# Refining a minibinder against an NAD(P)-dependent oxidoreductase

The target was an NAD(P)-dependent oxidoreductase from Radiobacillus, or possibly one domain of it: MIVIHNCFHWIGYHLIQKFLEEGYEVTGCDSIQSEKKENLHMFVGRNSHFEFVDTLPENRIADNDVIYIDVQSNLLSIQNQQNDTHTINIPMLFGPFMDRDKDGFYEKENYISFDSETFQEEAIWIDDYMEVLWSILMDNPSSKDWVVKPFSKSVRQEEDEDNVLYIRQTEPTANRLKQLEEHYQTFANIY

The starting design was a 65-residue minibinder: PPETLEEAIALHAERFAERFEAQRKAMRKAGEFDGGGISEDEYFDEDYYRYHYNLSLPRFLRELQ

The two are predicted to dock like this:
Amino acid sequence: MIVIHNCFHWIGYHLIQKFLEEGYEVTGCDSIQSEKKENLHMFVGRNSHFEFVDTLPENRIADNDVIYIDVQSNLLSIQNQQNDTHTINIPMLFGPFMDRDKDGFYEKENYISFDSETFQEEAIWIDDYMEVLWSILMDNPSSKDWVVKPFSKSVRQEEDEDNVLYIRQTEPTANRLKQLEEHYQTFANIY
Amino acid sequence: PPETLEEAIALHAERFAERFEAQRKAMRKAGEFDGGGISEDEYFDEDYYRYHYNLSLPRFLRELQ
């Protein structure tokens, strides 16, 4: 079983979908205080393997078969099945339901255009992030604080650290942007 | 802009009906009901409408303040 805090943050929503796709029962918890979160709730709320709760169960520490994930602004905080807490950063992600406008998005206080060199070099497609996250959670249960970075040929080689993972994109960014634009046109009223 | 609570509730009812229908149409267009399992009418039934209507109304009213 997977329990997700802030499950209707756009990244949390992708976590719900990933774990449901992998055949897990998912319990989501969030403060639904925006129209966007209400809309995402409507999209998943009738999946038979998903349950929304207003508050998390107080006895979660007594259940070692549960992974708890808290979606924060810059990282995922994870309590694994051994009750160890560790973190995985959130890099510059893009994908369906991301917080965006027509031409780009804000990362912290900076506007990043989809046409910018920064985006083209640093952005990671949400599904590629989810696959690495899945690998960390299922194949390597160690309690490291992981740093995930985009793989780039132009980045100077640094010392190999055991807590750093590089993500290779499975498709060109231009193809993912086309896919994202098609999704944005279809679901614009939800974004 | 609504001037009374009754007008605010009526505005929410109108906006929510539009939004609920838009969600239904978006899922249909995306093919979410083509694979068997739950049908569109079973997914977006009156109980589901009422559930989400009641969740959204307090937030809508607070945001008008």
């Amino acid at each position: 079983m997977i329990v997700i805090h802030n499950c209707f943050h756009w990244i949390g929503y992708h976590l719900i979908q990933k774990f449901l796709e992998e055949g897990y029962e998912v319990t989501g918890c969030d403060s639904i205080q925006s129209e966007k979160k209400e809309n995402l709730h409507m999209f998943v709320g009738r999946n038979s393997h998903f349950e929304f709760v207003d508050t998390l169960p107080e006895n979660r520490i007594a259940d070692n078969d549960v992974i708890y994930i808290d979606v924060q602004s810059n990282l995922l905080s994870i309590q694994n099945q051994q009750n160890d807490t560790h973190t995985i950063n959130i890099p510059m992600l893009f994908g369906p339901f991301m917080d965006r406008d027509k031409d780009g998005f804000y990362e912290k206080e900076n506007y990043i255009s989809f046409d910018s060199e920064t985006f083209q070099e640093e952005a990671i497609w949400i599904d590629d992030y989810m696959e690495v996250l899945w690998s960390i959670l299922m194949d390597n249960p160690s309690s490291k604080d992981w740093v995930v970075k985009p793989f780039s040929k132009s980045v100077r080689q640094e010392e190999d650290e055991d807590n750093v993972l590089y993500i290779r994109q499975t498709e060109p960014t231009a193809n993912r942007l086309k896919q994202l634009e098609e999704h944005y046109q279809t679901f614009a009223n939800i974004y | 802009p609504p001037e009374t609570l009754e007008e605010a509730i009526a505005l929410h009812a109108e906006r929510f009906a539009e939004r609920f229908e838009a969600q239904r149409k978006a899922m249909r267009k995306a093919g979410e009901f083509d694979g068997g399992g739950i049908s569109e009418d079973e997914y977006f039934d009156e109980d589901y409408y009422r559930y989400h209507y009641n969740l959204s109304l307090p937030r809508f009213l607070r945001e008008l303040q």

All structures and binding effects described here were computed, and none were measured.

The site centred on a helical stretch of the target bearing acidic Glu35 and Glu38, polar Asn39 and His41, and hydrophobic Met42 and Phe43. Target loops supplied Gln33 and Ser34 at one end and Gly45 and Arg46 at the other, with Phe187 and Ile190 alongside. The binder met this surface with two helices and the loop between them. Each step applied one or more swaps to the working design, meaning the best design up to that point.

## Step 1: Y43A

Tyr43, in the binder's loop, hydrogen-bonded to the backbone of target Met42 and Phe43 and rested against target Arg46. When Y43A was tried, predicted binding dropped. The variant had no reliable pose, but alanine lacks both the ring and the hydroxyl, which probably cost it this anchor. The starting design stayed in place.

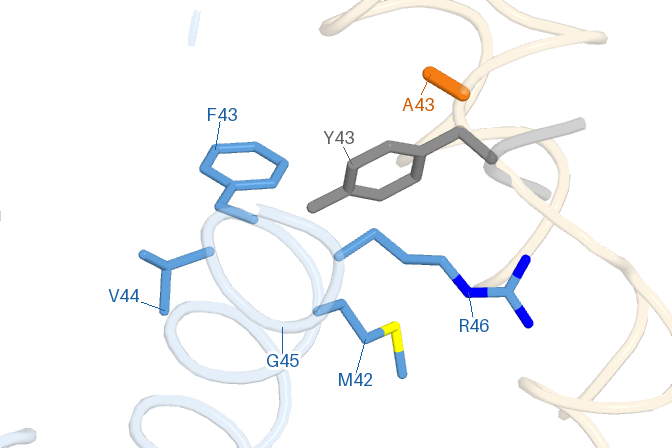
Y43A near target Met42, Phe43 and Arg46, with the old side chain in gray, the new one in orange and target residues in blue. The close-ups each come from a single predicted structure, whose polar contacts are dashed; a bond that most other predictions lack is treated as absent in the text.

## Step 2: Y48H+H52N+R59K

On the binder's second helix, Tyr48 hydrogen-bonded to the backbone of target Met42 and packed against Met42, Gly45 and Arg46. Binder His52 touched target His41 and Met42, while binder Arg59 lay along target Gln33, Ser34 and Glu35 and formed a salt bridge with Glu38.

Together, the swaps probably left the binder holding the target less tightly, and they were dropped. No dependable pose emerged. Histidine may have been too short to stand in for Tyr48, though no swap could be blamed individually.

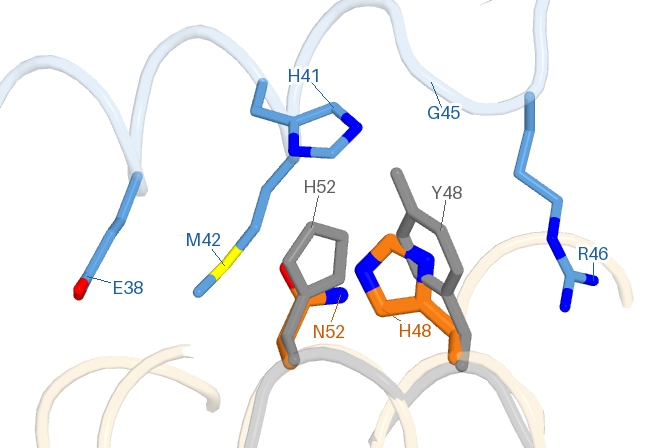
Y48H and H52N with target Glu38, His41, Met42, Gly45 and Arg46.

## Step 3: A22T+Y51N+S56F

Binder Ala22 and Ser56 only grazed target Asn189 and Glu38, respectively, while binder Tyr51 packed against target His41. According to the prediction, these swaps made the binder worse at holding the target, so none was kept. Its placement was uncertain. Crowding by the larger residues and loss of the tyrosine ring were both plausible causes.

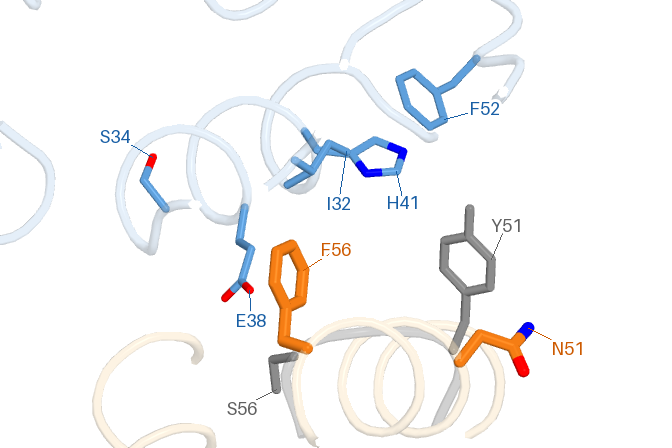
S56F and Y51N near target Ser34, Glu38 and His41.

## Step 4: Q23N

Gln23, on the binder's first helix, hydrogen-bonded to target Asn39 and nestled among Asn39, Met42, Phe43 and Ile190. Carrying Q23N, the binder was predicted to bind worse than the working design, which stayed unchanged. The model could not place the variant with confidence. Asparagine holds its polar amide closer to the backbone, perhaps a poor match for this largely hydrophobic patch.

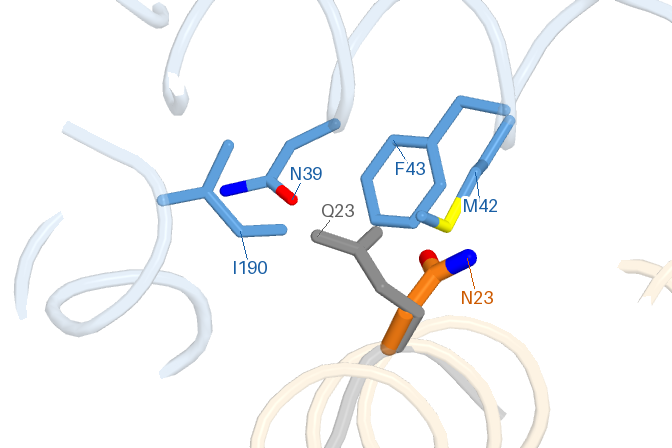
Q23N among target Asn39, Met42, Phe43 and Ile190.

## Step 5: F16M+R59D+R62K

Binder Phe16 packed on target Met42, binder Arg59 paired with target Glu38, and binder Arg62 hydrogen-bonded to target Gln33. If tested, this combination would be expected to come out behind the working design, and it was set aside. It gave no trustworthy pose. An aspartate facing the target's glutamates could have been repelled, but the other swaps may also have contributed.

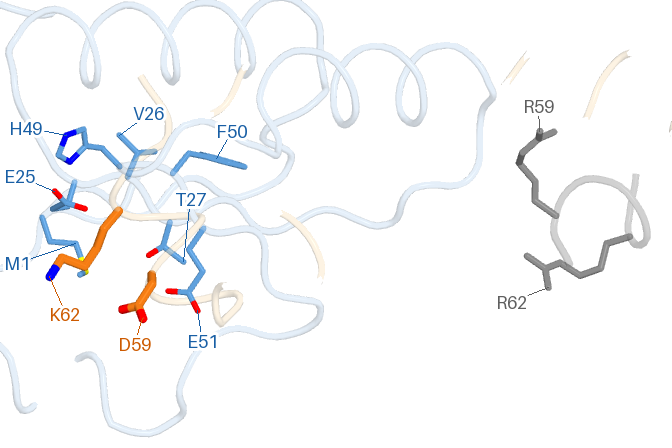
R59D and R62K, drawn with target residues including Glu25, Thr27, His49 and Glu51.

## Step 6: Y51F

Binder Tyr51 leaned on target His41, and Y51F removed only its hydroxyl. Modelled binding held steady, so the working design kept tyrosine. The binder adopted a different pose, however, with Phe51 against target Val132 and Ser135. The tie therefore said little about whether the hydroxyl mattered at the original site.

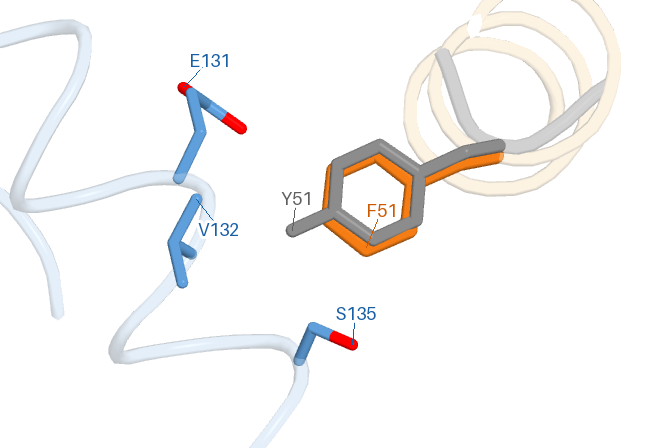
Y51F with target Glu131, Val132 and Ser135.

## Step 7: D45L

Asp45, in the binder's loop, formed a salt bridge with target Arg46. D45L probably weakened the binder's grip and was not kept. No reliable pose was found, but leucine cannot pair with arginine's positive charge, which was the likely cost.

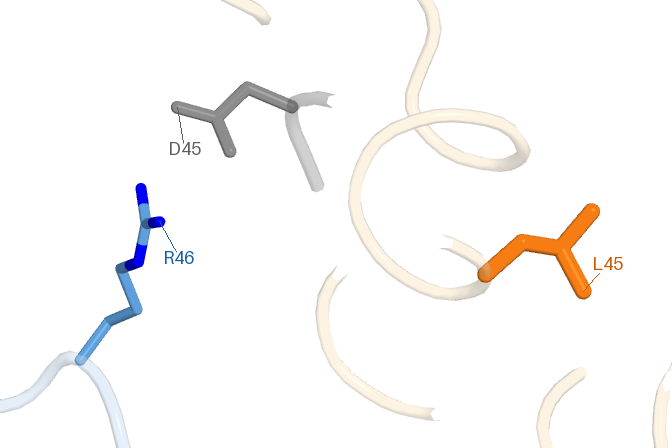
D45L beside target Arg46.

## Step 8: R62V

Near the end of the binder's second helix, Arg62 hydrogen-bonded to target Gln33. By the prediction, R62V made the binder worse at holding the target, and arginine stayed. The pose was unresolved. Valine's side chain cannot hydrogen-bond and is less suited to helices, and either feature might have mattered.

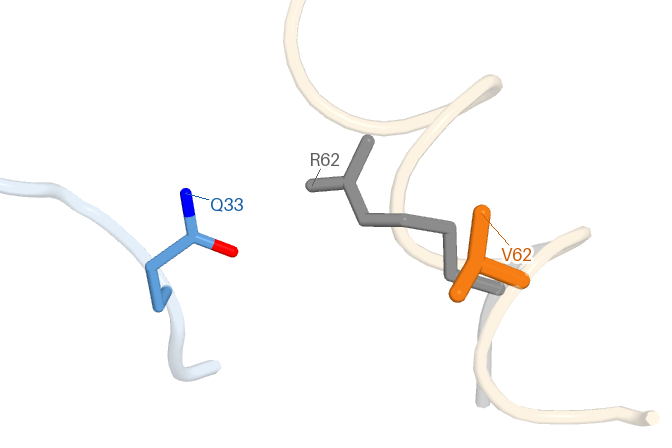
R62V beside target Gln33.

## Step 9: K29R

Lys29, early in the binder's loop, packed against target Thr186. Carrying K29R, the binder was predicted to bind better, and this variant became the working design.

Arg29 kept the packing and added a hydrogen bond to the backbone of target Thr186. Arginine's broad tip offers more hydrogen-bond donors than lysine's, which may explain the gain. It came even though binder Gln23 lost its hydrogen bond to target Asn39 and its packing on Asn39 and Phe43.

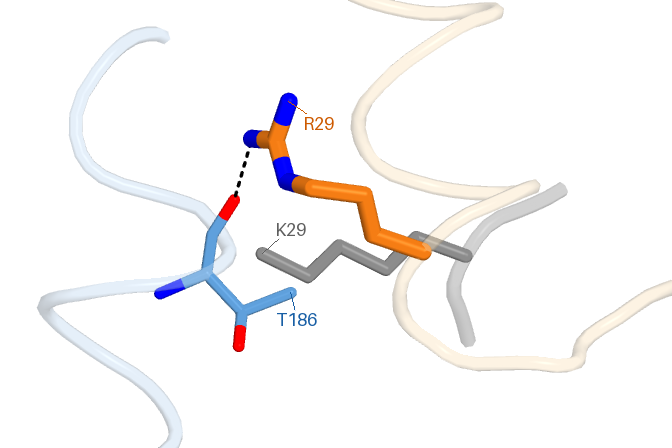
K29R beside target Thr186.

## Step 10: A30S+I38Q+R62P

Binder Ala30 packed on target Phe187, while binder Ile38 and Arg62 now only brushed target Arg46 and Gln33, respectively. In a test, this trio would be expected to fall far behind the working design, so it was discarded. There was no dependable pose to inspect. Proline could have disrupted the helix, and the loop swaps made nonpolar positions polar, but these effects were not separated.

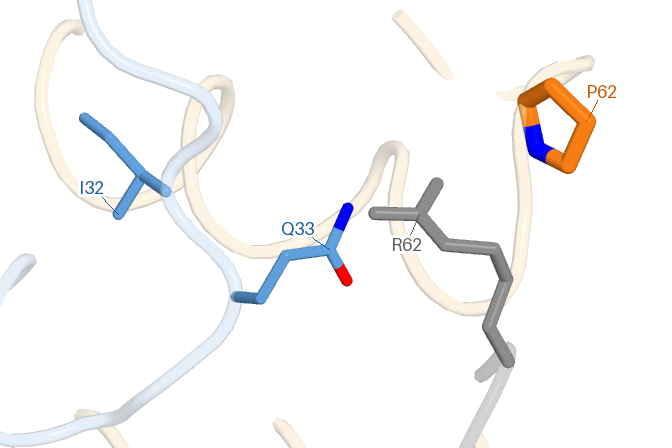
R62P near target Ile32 and Gln33.

## Step 11: A26G+M27L+D45E

Binder Ala26 and Met27 packed on target Phe187 and Phe43, respectively, and binder Asp45 paired with target Arg46. With these swaps, modelled binding dropped sharply, and none was carried forward. The binder could not be placed reliably. Glycine may have loosened the helix, while the other swaps preserved chemistry but altered shape or reach.

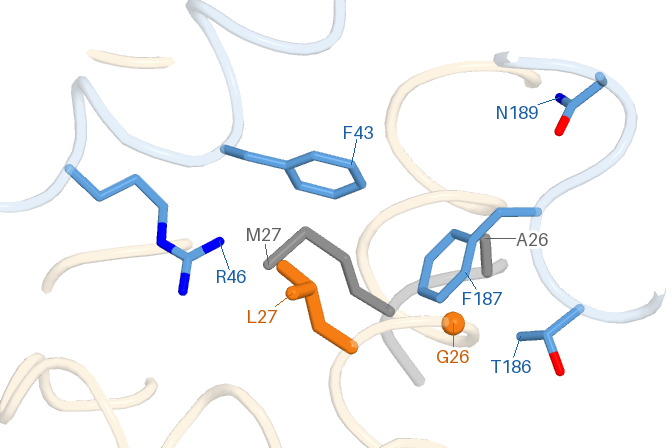
M27L and A26G near target Phe43, Arg46 and Phe187.

## Step 12: Y43T

Binder Tyr43 still bonded to the backbone of target Met42 and Phe43 and lay against target Arg46. Y43T probably left the binder attached less tightly, and tyrosine was retained.

Thr43 made no lasting contact with the target. Binder Gln23 and Met27 gained packing on target Phe43 and Arg46, respectively, but Arg46 lost its salt bridge to binder Asp45 and its hydrogen bond to the backbone of binder Glu42. Taken with Y43A, this suggested that a hydroxyl was not enough without the ring's reach and bulk.

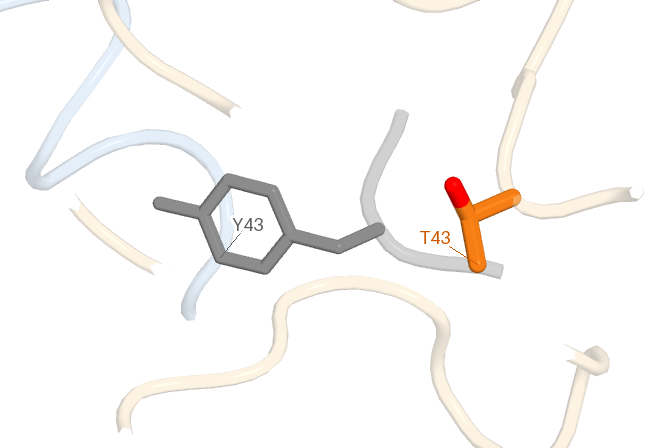
Y43T, with no target residue near enough to be drawn.

## Step 13: R59L

Binder Arg59 stretched across target Gln33, Ser34, Glu35 and Glu38, forming a salt bridge with the last. According to the prediction, R59L made the binder no better or worse at holding the target, so arginine remained.

Leu59 touched only target Gln33 and Ser34. Elsewhere, binder Tyr43 gained hydrogen bonds to the backbone of target Val44 and Arg46, binder Gln23 packed on target Asn39 again, and binder Glu42 lost its backbone bond to Arg46. The salt bridge seemed dispensable, perhaps because exposed charge pairs compete with water, or because the new contacts compensated.

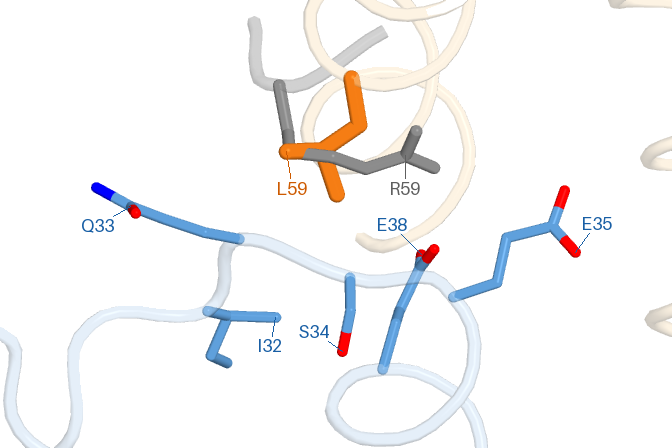
R59L with target Gln33, Ser34, Glu35 and Glu38.

## Step 14: H52N

Binder His52 packed against target His41 and Met42. Carrying H52N alone, the binder had better predicted binding and became the working design.

Asn52 touched only target Met42. Binder Gln23 regained packing on target Asn39 and binder Ala26 reached target Phe43, although the backbone bond from binder Glu42 to target Arg46 was lost. The smaller residue may have let the binder settle more closely. This also suggested that the setback in step 2 involved the accompanying swaps.

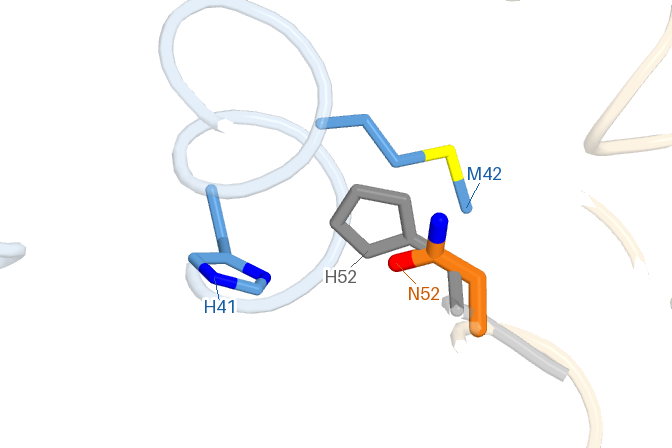
H52N beside target His41 and Met42.

## Step 15: Q23V+A30G+Y53F

Binder Gln23 packed among target Asn39, Met42, Phe43 and Ile190. Binder Ala30 just skimmed target Phe187, and binder Tyr53 had no consistent target contact. If tested, the combination would be expected to come out far ahead of the working design, which it replaced.

Val23 touched the same target residues as glutamine had, while Gly30 and Phe53 made no steady contact. Binder Arg19 and Ala22 now packed on target Ile190, and binder Tyr48 gained a hydrogen bond to the backbone of target Gly45. Valine plausibly suited the hydrophobic patch better than either amide had. Still, the other swaps could have helped by shaping the binder, so the credit belonged to the set.

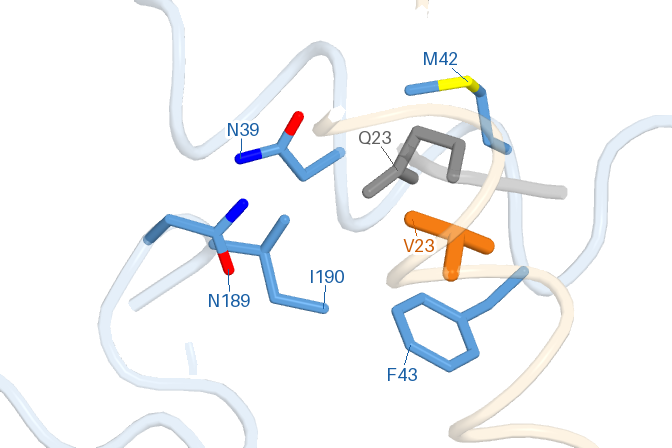
Q23V among target Asn39, Met42, Phe43 and Ile190.

## Step 16: M27R+G36S+N52H

Binder Met27 and Asn52 packed on target Phe43 and Met42, respectively, and binder Gly36 sat at the fringe of target Asn47 and Ser48. These swaps made modelled binding drop steeply and were rejected.

The binder moved to another pose. Arg27 had no stable contact, Ser36 grazed target Gln120 and Ala174, and His52 packed on target Thr170 and bonded to the backbone of target Arg168. Putting a charge at a hydrophobic contact may have disfavored the original site, as might restricting the loop or undoing H52N.

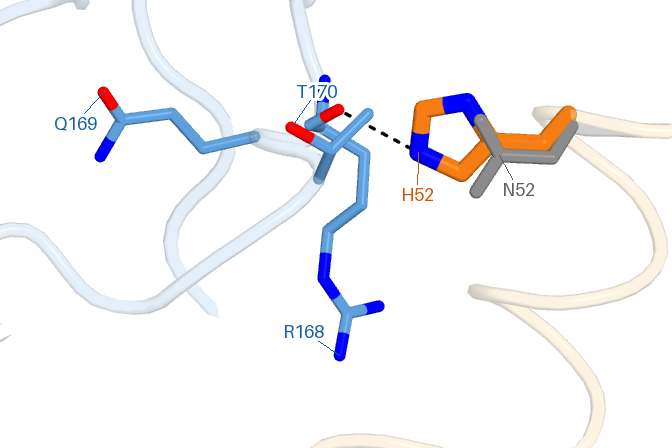
N52H with target Arg168, Gln169 and Thr170.

## Step 17: F16Y

Binder Phe16 packed against target Met42. F16Y probably left the binder holding the target far less tightly, and phenylalanine stayed. No reliable pose emerged. The added hydroxyl may have been crowded, or buried without a hydrogen-bond partner.

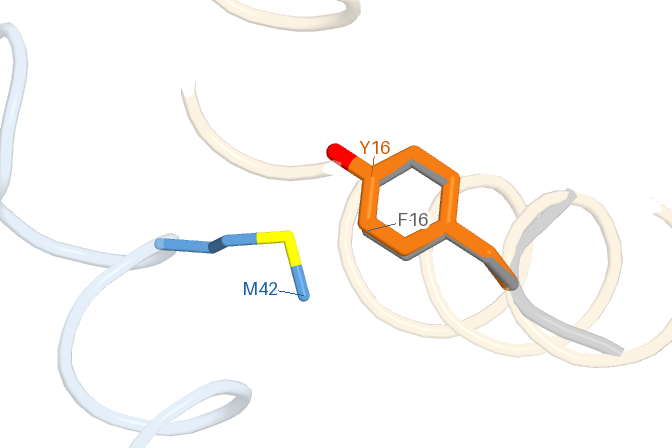
F16Y beside target Met42.

## The resulting design

The best design came from step 15 and carried Q23V+K29R+A30G+H52N+Y53F: PPETLEEAIALHAERFAERFEAVRKAMRRGGEFDGGGISEDEYFDEDYYRYNFNLSLPRFLRELQ

Its predicted binding was far better than the starting design's, and its interface was modelled with confidence. In this complex, binder Arg29 formed a salt bridge with target Glu21 in place of its earlier contacts with Thr186.

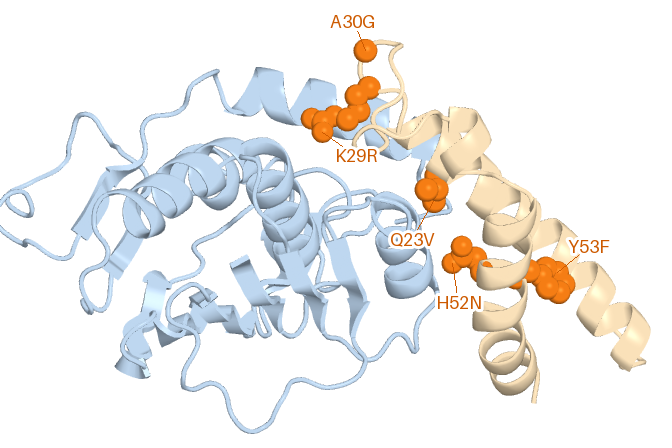
The whole final complex, with the target in pale blue, the binder in pale orange and side chains that differ from the start as orange spheres.

## What this target wants from a binder

The predictions favor nonpolar cover for the target's Met42, Phe43, Phe187 and Ile190, supplied by binder Phe16, Phe20, Ala22, Val23, Ala26 and Met27. Valine at binder position 23 was supported only in combination with Gly30 and Phe53. Tyrosine at 16 and asparagine at 23 were each disfavored alone.

From target Met42 to Arg46, the models favor hydrogen bonds to the backbone and a negative partner for the arginine. Binder Tyr43 and Asp45 had the clearest support, so small residues at 43 and a hydrophobic one at 45 are best avoided. Binder Tyr48 made contacts like those of Tyr43 but was never changed alone.

Elsewhere on the binder, the predictions prefer arginine to lysine at 29, asparagine to histidine at 52, and arginine to valine at 62. Binder Arg19 and Arg59 complemented target Glu35 and Glu38, but Arg19 was never varied, and leucine at 59 was predicted to bind about as well as arginine.